The target is a DNA-directed RNA polymerase sigma-70 factor from Mesorhizobium.

Target sequence: MTHHELPRTASRQPRFRSADASSASVAAEIADERRRAIIEEIPRLRGYARALLRDRDAADDLVQDSLERALSRMANWTAGDTPRRWLLTIMHNLFIDQLRRAKRHAQAVTTVSETIDAIATSPQADRLVSVDVFSALQQINPERRAALVLVAVEGLSYDDARKVLGIPAGTLTSRIARGREELRSILEGVSRPGRPG

Starting binder: SSSKTKLSPDQVFNLFILIFLSAFIYLNDDDDDDEDEEKRKKKEKIKKIVEIYMEKFAEFLKMVFNGNSDEEEVNKYLNVDEAKEFFKLLQ

Computed backbone of the complex, before any changes:
């Protein structure tokens, strides 16, 4: 909406009709293409946010904050970034900021954690349907959780995931390995028919 | 009878995520099985199935984002019987 404030008509910039008009038209087409690319990624961003945050409303807020940030920073979109990687980077940084603020608040208040017992109590015939995978993900360290979701759910390569997270390749590999083992332990209770929890 | 277990949009979403995470654990199990031809073929089969599910998941998200979360339509993307068959492969 910022450019609806251009002078009453763009034709009022006459001294650069040929080259400058062509450059402005190309820039406008690039900006429009970037907006469309952002819109096309919205469903995936919602999926990623839902995987990070159990609360649907909090996930929707994260998506909206990410979109607002992305639209305000389209000029910072660097060559070599795909729309998907760029948007995931923005969302990840906002997610980390939320965690840091929540940690400072929680230090003043005792935090109550929920167990995953509901998964183990499900009827055997409907066990898969009754699994609350988001509660399982919440038991995993948030930075490991983000790494897991980027590679397992978003399907990013390890190289793309490390760029989103802003970490060295070795750190990513370690987070994935640790997060995978934690998740395996949690999910083994889901795959065993009728076992007590 | 066909598709007796009808899933809500949230249940379909949860099931997709469970499939992706479980497949990731299986495919990245780093033991001495890389020389086993039968297991290598099984991992390739699972990768192909996951690719199909990722495409279905993207379309499912588009439908839900657009507000058309009719339970009949969401169950076309993933049902319980398909998920059970997939998890048998991970055994």
């Amino acid at each position: 909406m910022t450019h609806h404030e251009l002078p009453r008509t763009a034709s009022r910039q006459p001294r650069f009709r040929s080259a400058d008009a062509s450059s402005a038209s190309v820039a406008a087409e690039i900006a429009d293409e970037r907006r469309r690319a952002i819109i096309e990624e919205i469903p995936r961003l919602r999926g990623y946010a839902r995987a990070l945050l159990r609360d649907r409303d909090a996930a929707d807020d994260l998506v909206q904050d990410s979109l607002e940030r992305a639209l305000s920073r389209m000029a910072n979109w660097t060559a070599g970034d795909t729309p998907r990687r760029w948007l995931l980077t923005i969302m990840h940084n906002l997610f980390i900021d939320q965690l840091r603020r929540a940690k400072r608040h929680a230090q003043a208040v005792t935090t109550v954690s929920e167990t995953i017992d509901a998964i183990a109590t499900s009827p055997q015939a409907d066990r898969l349907v009754s699994v609350d995978v988001f509660s399982a993900l919440q038991q995993i360290n948030p930075e490991r959780r983000a790494a897991l979701v980027l590679v397992a759910v978003e399907g990013l390569s390890y190289d793309d995931a490390r760029k989103v997270l802003g970490i060295p390749a070795g750190t990513l590999t370690s987070r994935i390995a640790r997060g995978r083992e934690e998740l395996r332990s949690i999910l083994e209770g889901v795959s065993r028919p009728g076992r007590p929890g | 009878s066909s598709s007796k277990t009808k899933l809500s949009p949230d249940q379909v979403f949860n099931l997709f995520i469970l499939i992706f995470l479980s497949a990731f654990i299986y495919l990245n199990d780093d033991d001495d099985d890389d020389e086993d031809e039968e297991k290598r073929k099984k991992k390739e089969k699972i990768k192909k199935i996951v690719e199909i599910y990722m495409e279905k998941f993207a379309e499912f998200l588009k439908m839900v984002f657009n507000g058309n979360s009719d339970e009949e339509e969401v169950n076309k993307y993933l049902n319980v019987d398909e998920a059970k068959e997939f998890f048998k492969l991970l055994q």

Nobody has measured binding here; every structure and outcome below comes from a computer prediction.

What would you expect Phe24Asp to do to binding, given that Phe24, in the binder's first helix, rests against target Val151, Ala152 and Ile176? It is predicted to strengthen it, and this design becomes the incumbent. Asp24 keeps the Ala152 contact and forms a salt bridge with target Arg180, although binder Asn28 loses its hydrogen bond to that arginine. A short polar side chain seems to suit this spot better than a ring.

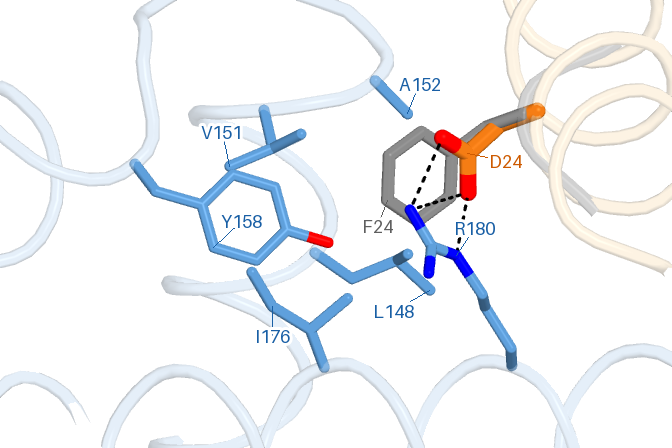
Phe24Asp, with the old side chain in gray, the new one in orange and target residues, including Val151, Ala152 and Arg180, in blue. These views use one predicted model apiece and draw its polar contacts as dashes; the discussion ignores those that don't recur across predictions.

Binder Leu20 would replace a phenylalanine touching target Val153, and His54 a second-helix methionine touching target Gly155. Do Phe20Leu and Met54His make binding tighter, looser or the same? Tighter, by prediction, and both are carried forward. Leu20 keeps its contact, while His54 hydrogen-bonds to the Val153 backbone and binder Phe57 also settles against that valine. The hydrogen bond is a plausible cause, but neither substitution is tested alone.

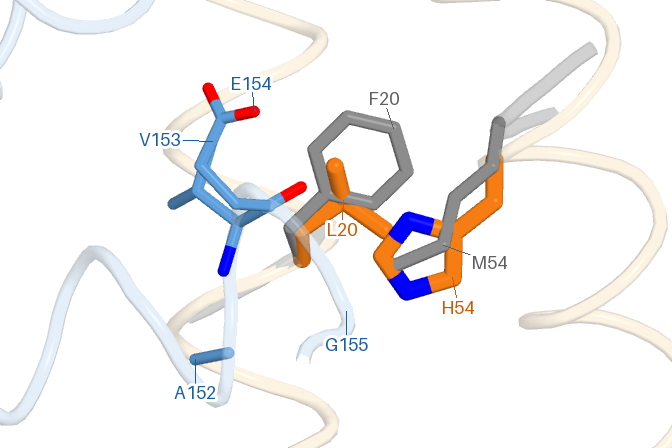
Met54His and Phe20Leu beside target Ala152, Val153, Glu154 and Gly155.

Would Asn14Asp, Leu20Ile, Ile25Phe and Val80Gly give a better binder? Asn14 hydrogen-bonds to the backbone of target Val131 and Val133. The other three lie against target Val153, the Arg180/Leu183/Arg184 patch and Val129, respectively. No, the prediction is far worse, with no reliable placement on the target. Aspartate lacks asparagine's hydrogen-bond donor, which makes it a suspect, though any of the four could be responsible.

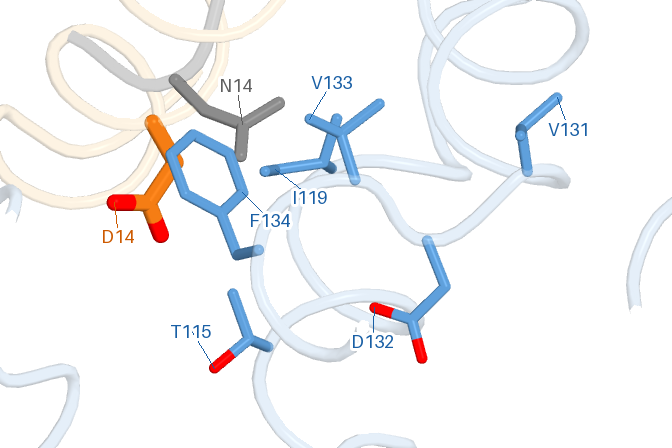
Asn14Asp near target Val131, Asp132, Val133 and Phe134.

How does Ile25Leu change binding, where the isoleucine meets target Arg180, Leu183 and Arg184? It leaves predicted binding about as it is, so the incumbent stays. Leucine covers the same three residues and adds a backbone hydrogen bond to Arg184, while two contacts elsewhere lapse. Either aliphatic shape apparently fits here.

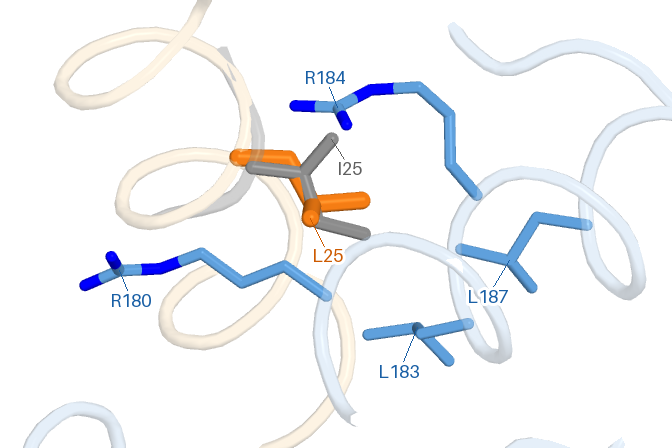
Ile25Leu against target Arg180, Leu183, Arg184 and Leu187.

What should we expect from Asp24Glu, Asn28His, Leu90Glu and Gln91Arg? Asp24 touches target Ala152 and pairs with Arg180, Asn28 leans on that arginine, and the last two have no steady target partner. Predicted binding is much weaker, and the set is dropped. Yet Glu24 keeps the salt bridge and His28 still reaches Arg180. Binder Leu18 and Ile25 lose touch with target Val133 and Arg180, respectively, but the contacts hardly explain so large a fall.

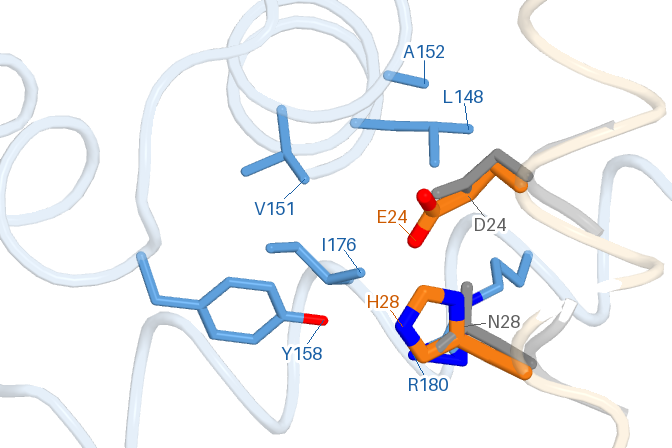
Asp24Glu and Asn28His near target Ala152 and Arg180.

Tighter, looser or the same with Ile25Thr, Asn28Pro, Ala58Val and Leu61Tyr? Ile25 and Asn28 both contact target Arg180, while in the second helix Ala58 grazes target Arg44 and Leu61 sits on Pro43 and Gly47. Far looser, the model says, and it cannot settle on a bound arrangement. Proline may disrupt the end of the first helix, or tyrosine may crowd the target, but the effects cannot be separated.

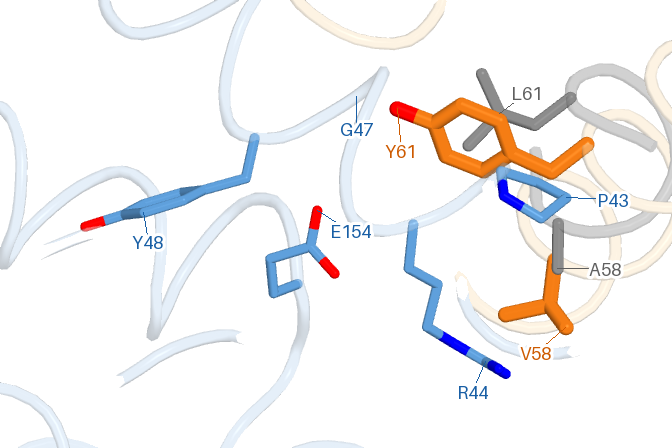
Leu61Tyr and Ala58Val facing target Pro43, Arg44 and Gly47.

Would ordering Ala58Ser with Phe65His get you a better binder? Ala58 only brushes target Arg44, and Phe65 lies on target Pro43 and Arg46. No, an equivalent one is predicted, and neither is kept. Ser58 remains marginal, and His65 contacts target Ile42 and Pro43. This site seems to accept a more polar ring.

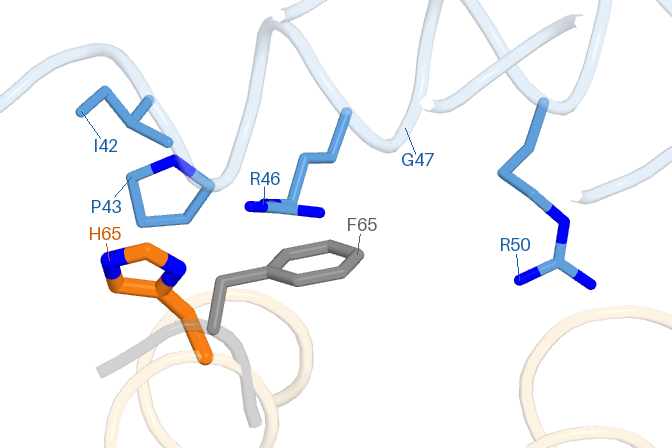
Phe65His near target Ile42, Pro43 and Arg46.

How does binding respond to Ile46Val, at a second-helix position with no lasting target contact? Computed binding stays about level, and the incumbent stands. Valine makes no steady contact either, and although binder Leu15 slips off target Leu128, trimming a methyl group away from the interface appears to matter little.

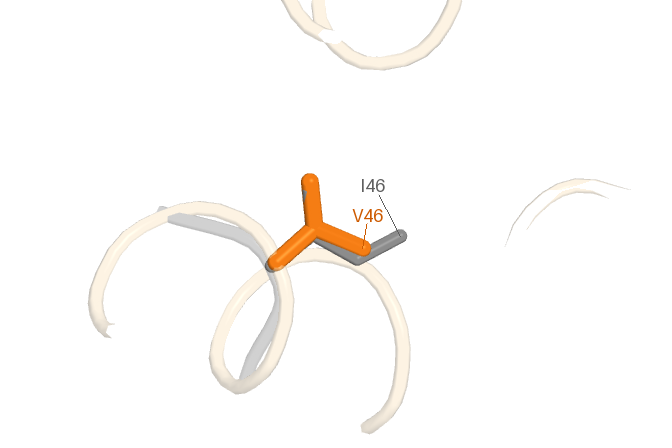
Ile46Val, with no target residue close enough to be drawn.

What might Leu15Phe and Leu21Asp do to binding strength? Leu15 touches target Leu128, and Leu21 nestles among target Leu137, Leu148, Val153 and Leu183. They are predicted to weaken it greatly and are discarded. The binder docks differently, with Phe15 lacking a steady partner and Asp21 forming salt bridges to target Arg46 and Arg50. Burying a charge in the original hydrophobic pocket would be costly, which probably drives the move.

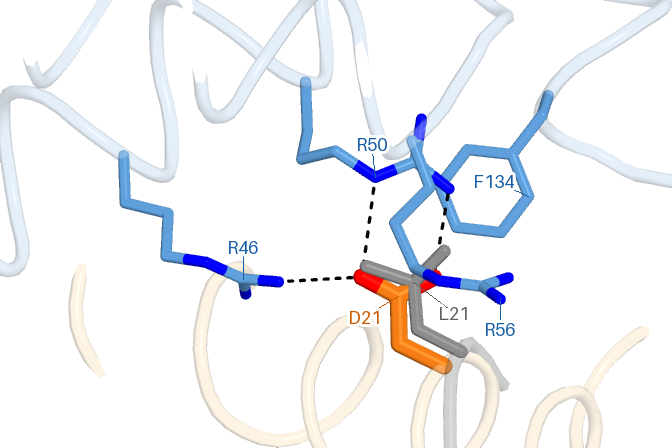
Leu21Asp, with the old binder laid onto the new pose, near target Arg46, Arg50 and Arg56.

What is your verdict on Phe57Arg, Ala58Leu, Leu61Phe and Gln91Val? Phe57 rests on target Val153, Ala58 skims Arg44, Leu61 covers Pro43 and Gly47, and Gln91 has no steady partner. Modelled binding is much looser, so the incumbent holds. Arg57 pairs with target Glu154 but also approaches the like charges of target Arg44 and Arg84. Leu58 and Phe61 both press on Pro43, and binder His54 loses its hydrogen bond. Repulsion and added bulk may both contribute.

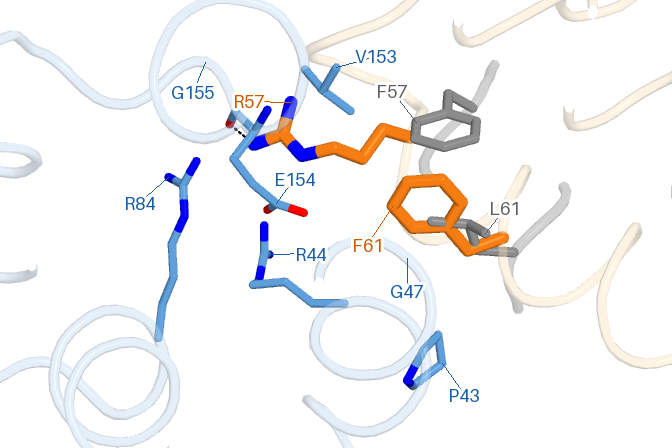
Leu61Phe and Phe57Arg near target Pro43, Arg44, Arg84 and Glu154.

Do Gln11Tyr, Leu21Ala, Phe87His and Gln91Lys make a better binder? Gln11 lightly touches target Val129, Leu21 fills its hydrophobic pocket, Phe87 meets target Leu128, and Gln91 holds no contact. No, a far worse one is predicted. Tyr11 finds target Asp126, but Ala21 scarcely reaches the target, His87 loses Leu128, and binder Asn14 gives up both backbone hydrogen bonds. The emptied pocket is a likely contributor, though that substitution is not isolated.

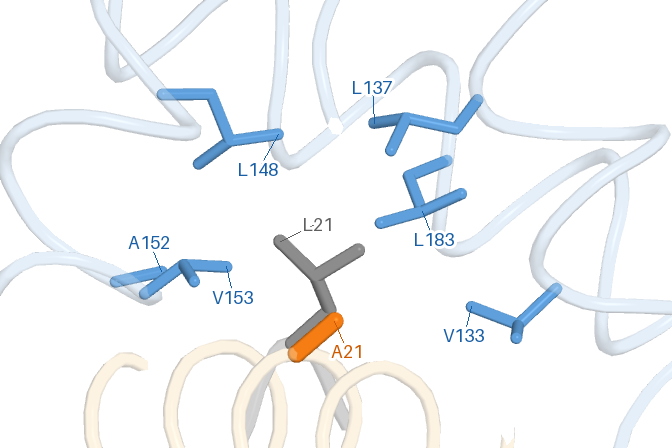
Leu21Ala among target Leu137, Leu148, Val153 and Leu183.

How do Phe13Asn and Asp24Asn alter binding, when Phe13 spans target Gly47, Arg50 and Phe134, and Asp24 pairs with target Arg180? Predicted binding is essentially unchanged, and neither is adopted. Asn13 makes only glancing contact, Asn24 hydrogen-bonds to Arg180, and binder Lys62 gains a salt bridge with target Glu40. Neither the ring at 13 nor the charge at 24 looks essential, though gains elsewhere could mask a cost.

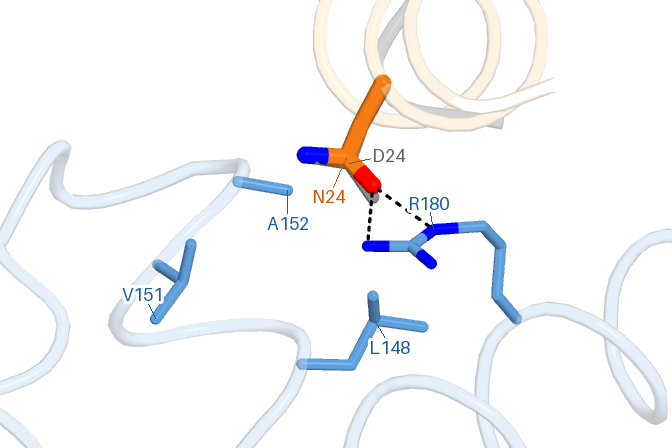
Asp24Asn beside target Ala152 and Arg180.

What, if anything, would you expect from Asp29Gln, in the loop after the first helix, where the aspartate forms a salt bridge with target Arg184? Next to nothing is predicted, and Asp29 stays. Glutamine only brushes the arginine, so that ion pair seems to contribute little, perhaps because water competes for it.

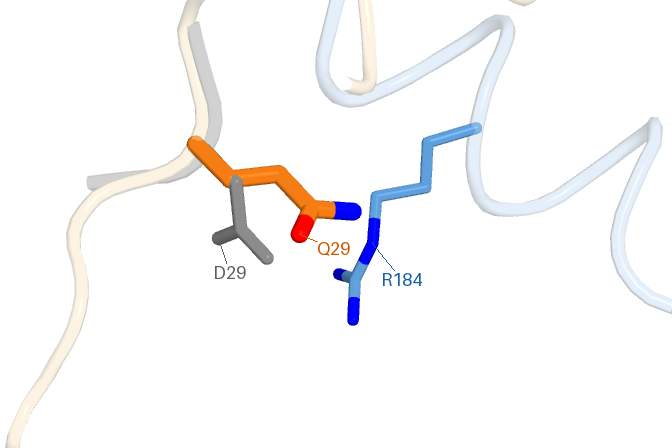
Asp29Gln next to target Arg184.

Is binding tighter, looser or the same with Ile17Val, at a first-helix position touching target Val133, Phe134 and Val153? About the same, by prediction, so isoleucine remains. Valine reaches all three partners, suggesting that a slightly smaller hydrophobic side chain is enough.

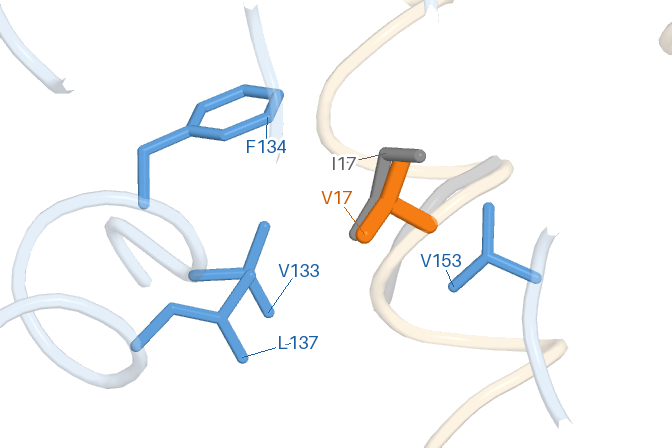
Ile17Val among target Val133, Phe134, Leu137 and Val153.

Would ordering Phe13Glu, Ile25Leu, Glu35Asp and Phe57Tyr improve on the incumbent? Phe13 lies across target Gly47, Arg50 and Phe134, Ile25 meets Arg180, Leu183 and Arg184, Phe57 touches Val153, and the loop residue Glu35 has no steady partner. Yes, a better binder is predicted, and all four are carried forward. Glu13 forms a salt bridge with Arg50 while still touching Phe134. Leu25 again adds its backbone hydrogen bond, Tyr57 keeps Val153, and Asp35 stays out of contact. Since Ile25Leu alone was neutral, the salt bridge is an appealing explanation, but an unproven one.

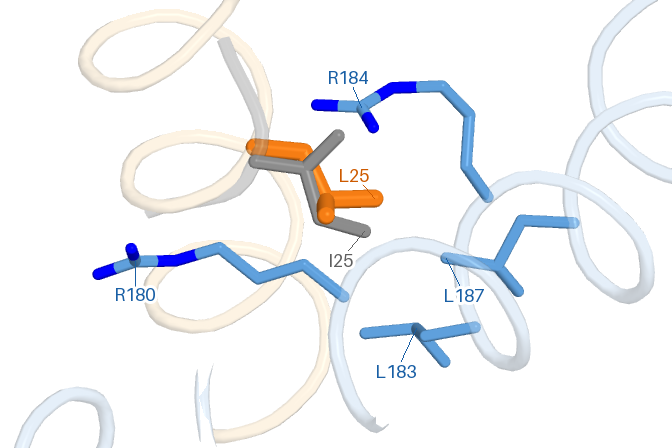
Ile25Leu beside target Arg180, Leu183 and Arg184.

How does Phe65His on its own change binding, now that the phenylalanine rests on target Ile42 and Pro43? It leaves computed binding much as it was and is not kept. Histidine holds both contacts, and elsewhere binder Lys84 swaps target Leu128 for Val129 and a salt bridge with Asp126. Either ring seems adequate.

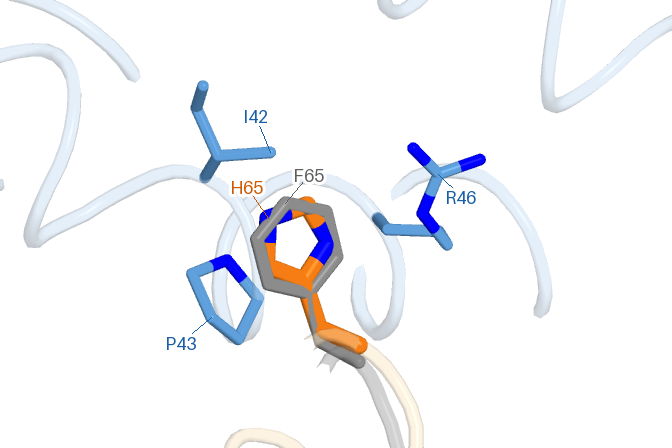
Phe65His against target Ile42, Pro43 and Arg46.

What would you predict for Ile17Val with Phe87Leu? Ile17 sits on target Val133, Phe134 and Val153, and Phe87, in the fourth helix, on target Leu128. Expected binding barely moves, and the incumbent stays. Val17 again keeps its partners, while Leu87 shifts to target Ala125 and several nearby contacts reshuffle. Both sites appear to tolerate a smaller hydrophobic residue.

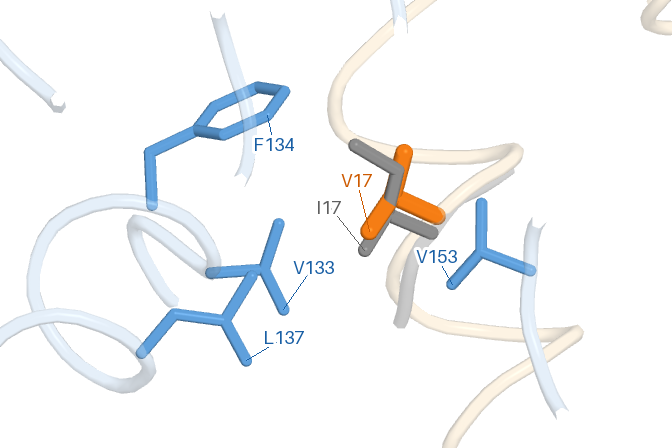
Ile17Val near target Val133, Phe134 and Val153.

The best design overall combines Phe13Glu, Phe20Leu, Phe24Asp, Ile25Leu, Glu35Asp, Met54His and Phe57Tyr. It is predicted to bind far better than the starting binder, with a confidently modelled interface.

Final binder: SSSKTKLSPDQVENLFILILLSADLYLNDDDDDDDDEEKRKKKEKIKKIVEIYHEKYAEFLKMVFNGNSDEEEVNKYLNVDEAKEFFKLLQ

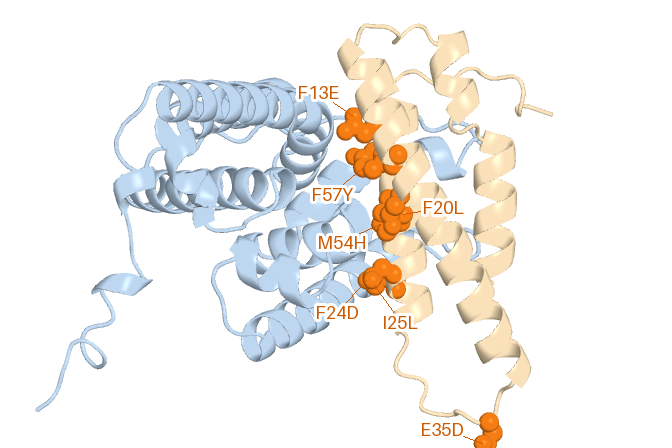
The whole final complex, with the target in pale blue, the binder in pale orange and side chains that differ from the start as orange spheres.

For this target, the predictions favor a first helix with a hydrophobic middle and polar partners for the arginines at either end. Binder Leu21 fills the pocket formed by target Leu137, Leu148, Val153 and Leu183, supported by Leu18, Leu20 and aliphatic residues at 17 and 25. Asn14 hydrogen-bonds to the target backbone at Val131 and Val133. Position 24 favors a short polar side chain facing target Arg180, and aspartate there is the only gain traced to a single substitution. At the other end, Asp10 and Glu13 pair with target Arg50.

On the binder's second helix, the favored design uses His54 to hydrogen-bond to the target backbone, an aromatic residue at 57 against target Val153, and Leu61 and a ring at 65 over target Pro43. Positions 29 and 87 look more forgiving.

The predictions argue against shrinking or charging Leu21, replacing Asn14 with aspartate, putting a positive charge at 57, or adding bulk at 58 and 61. Each of these appeared only alongside other substitutions, so they are cautions rather than firm rules.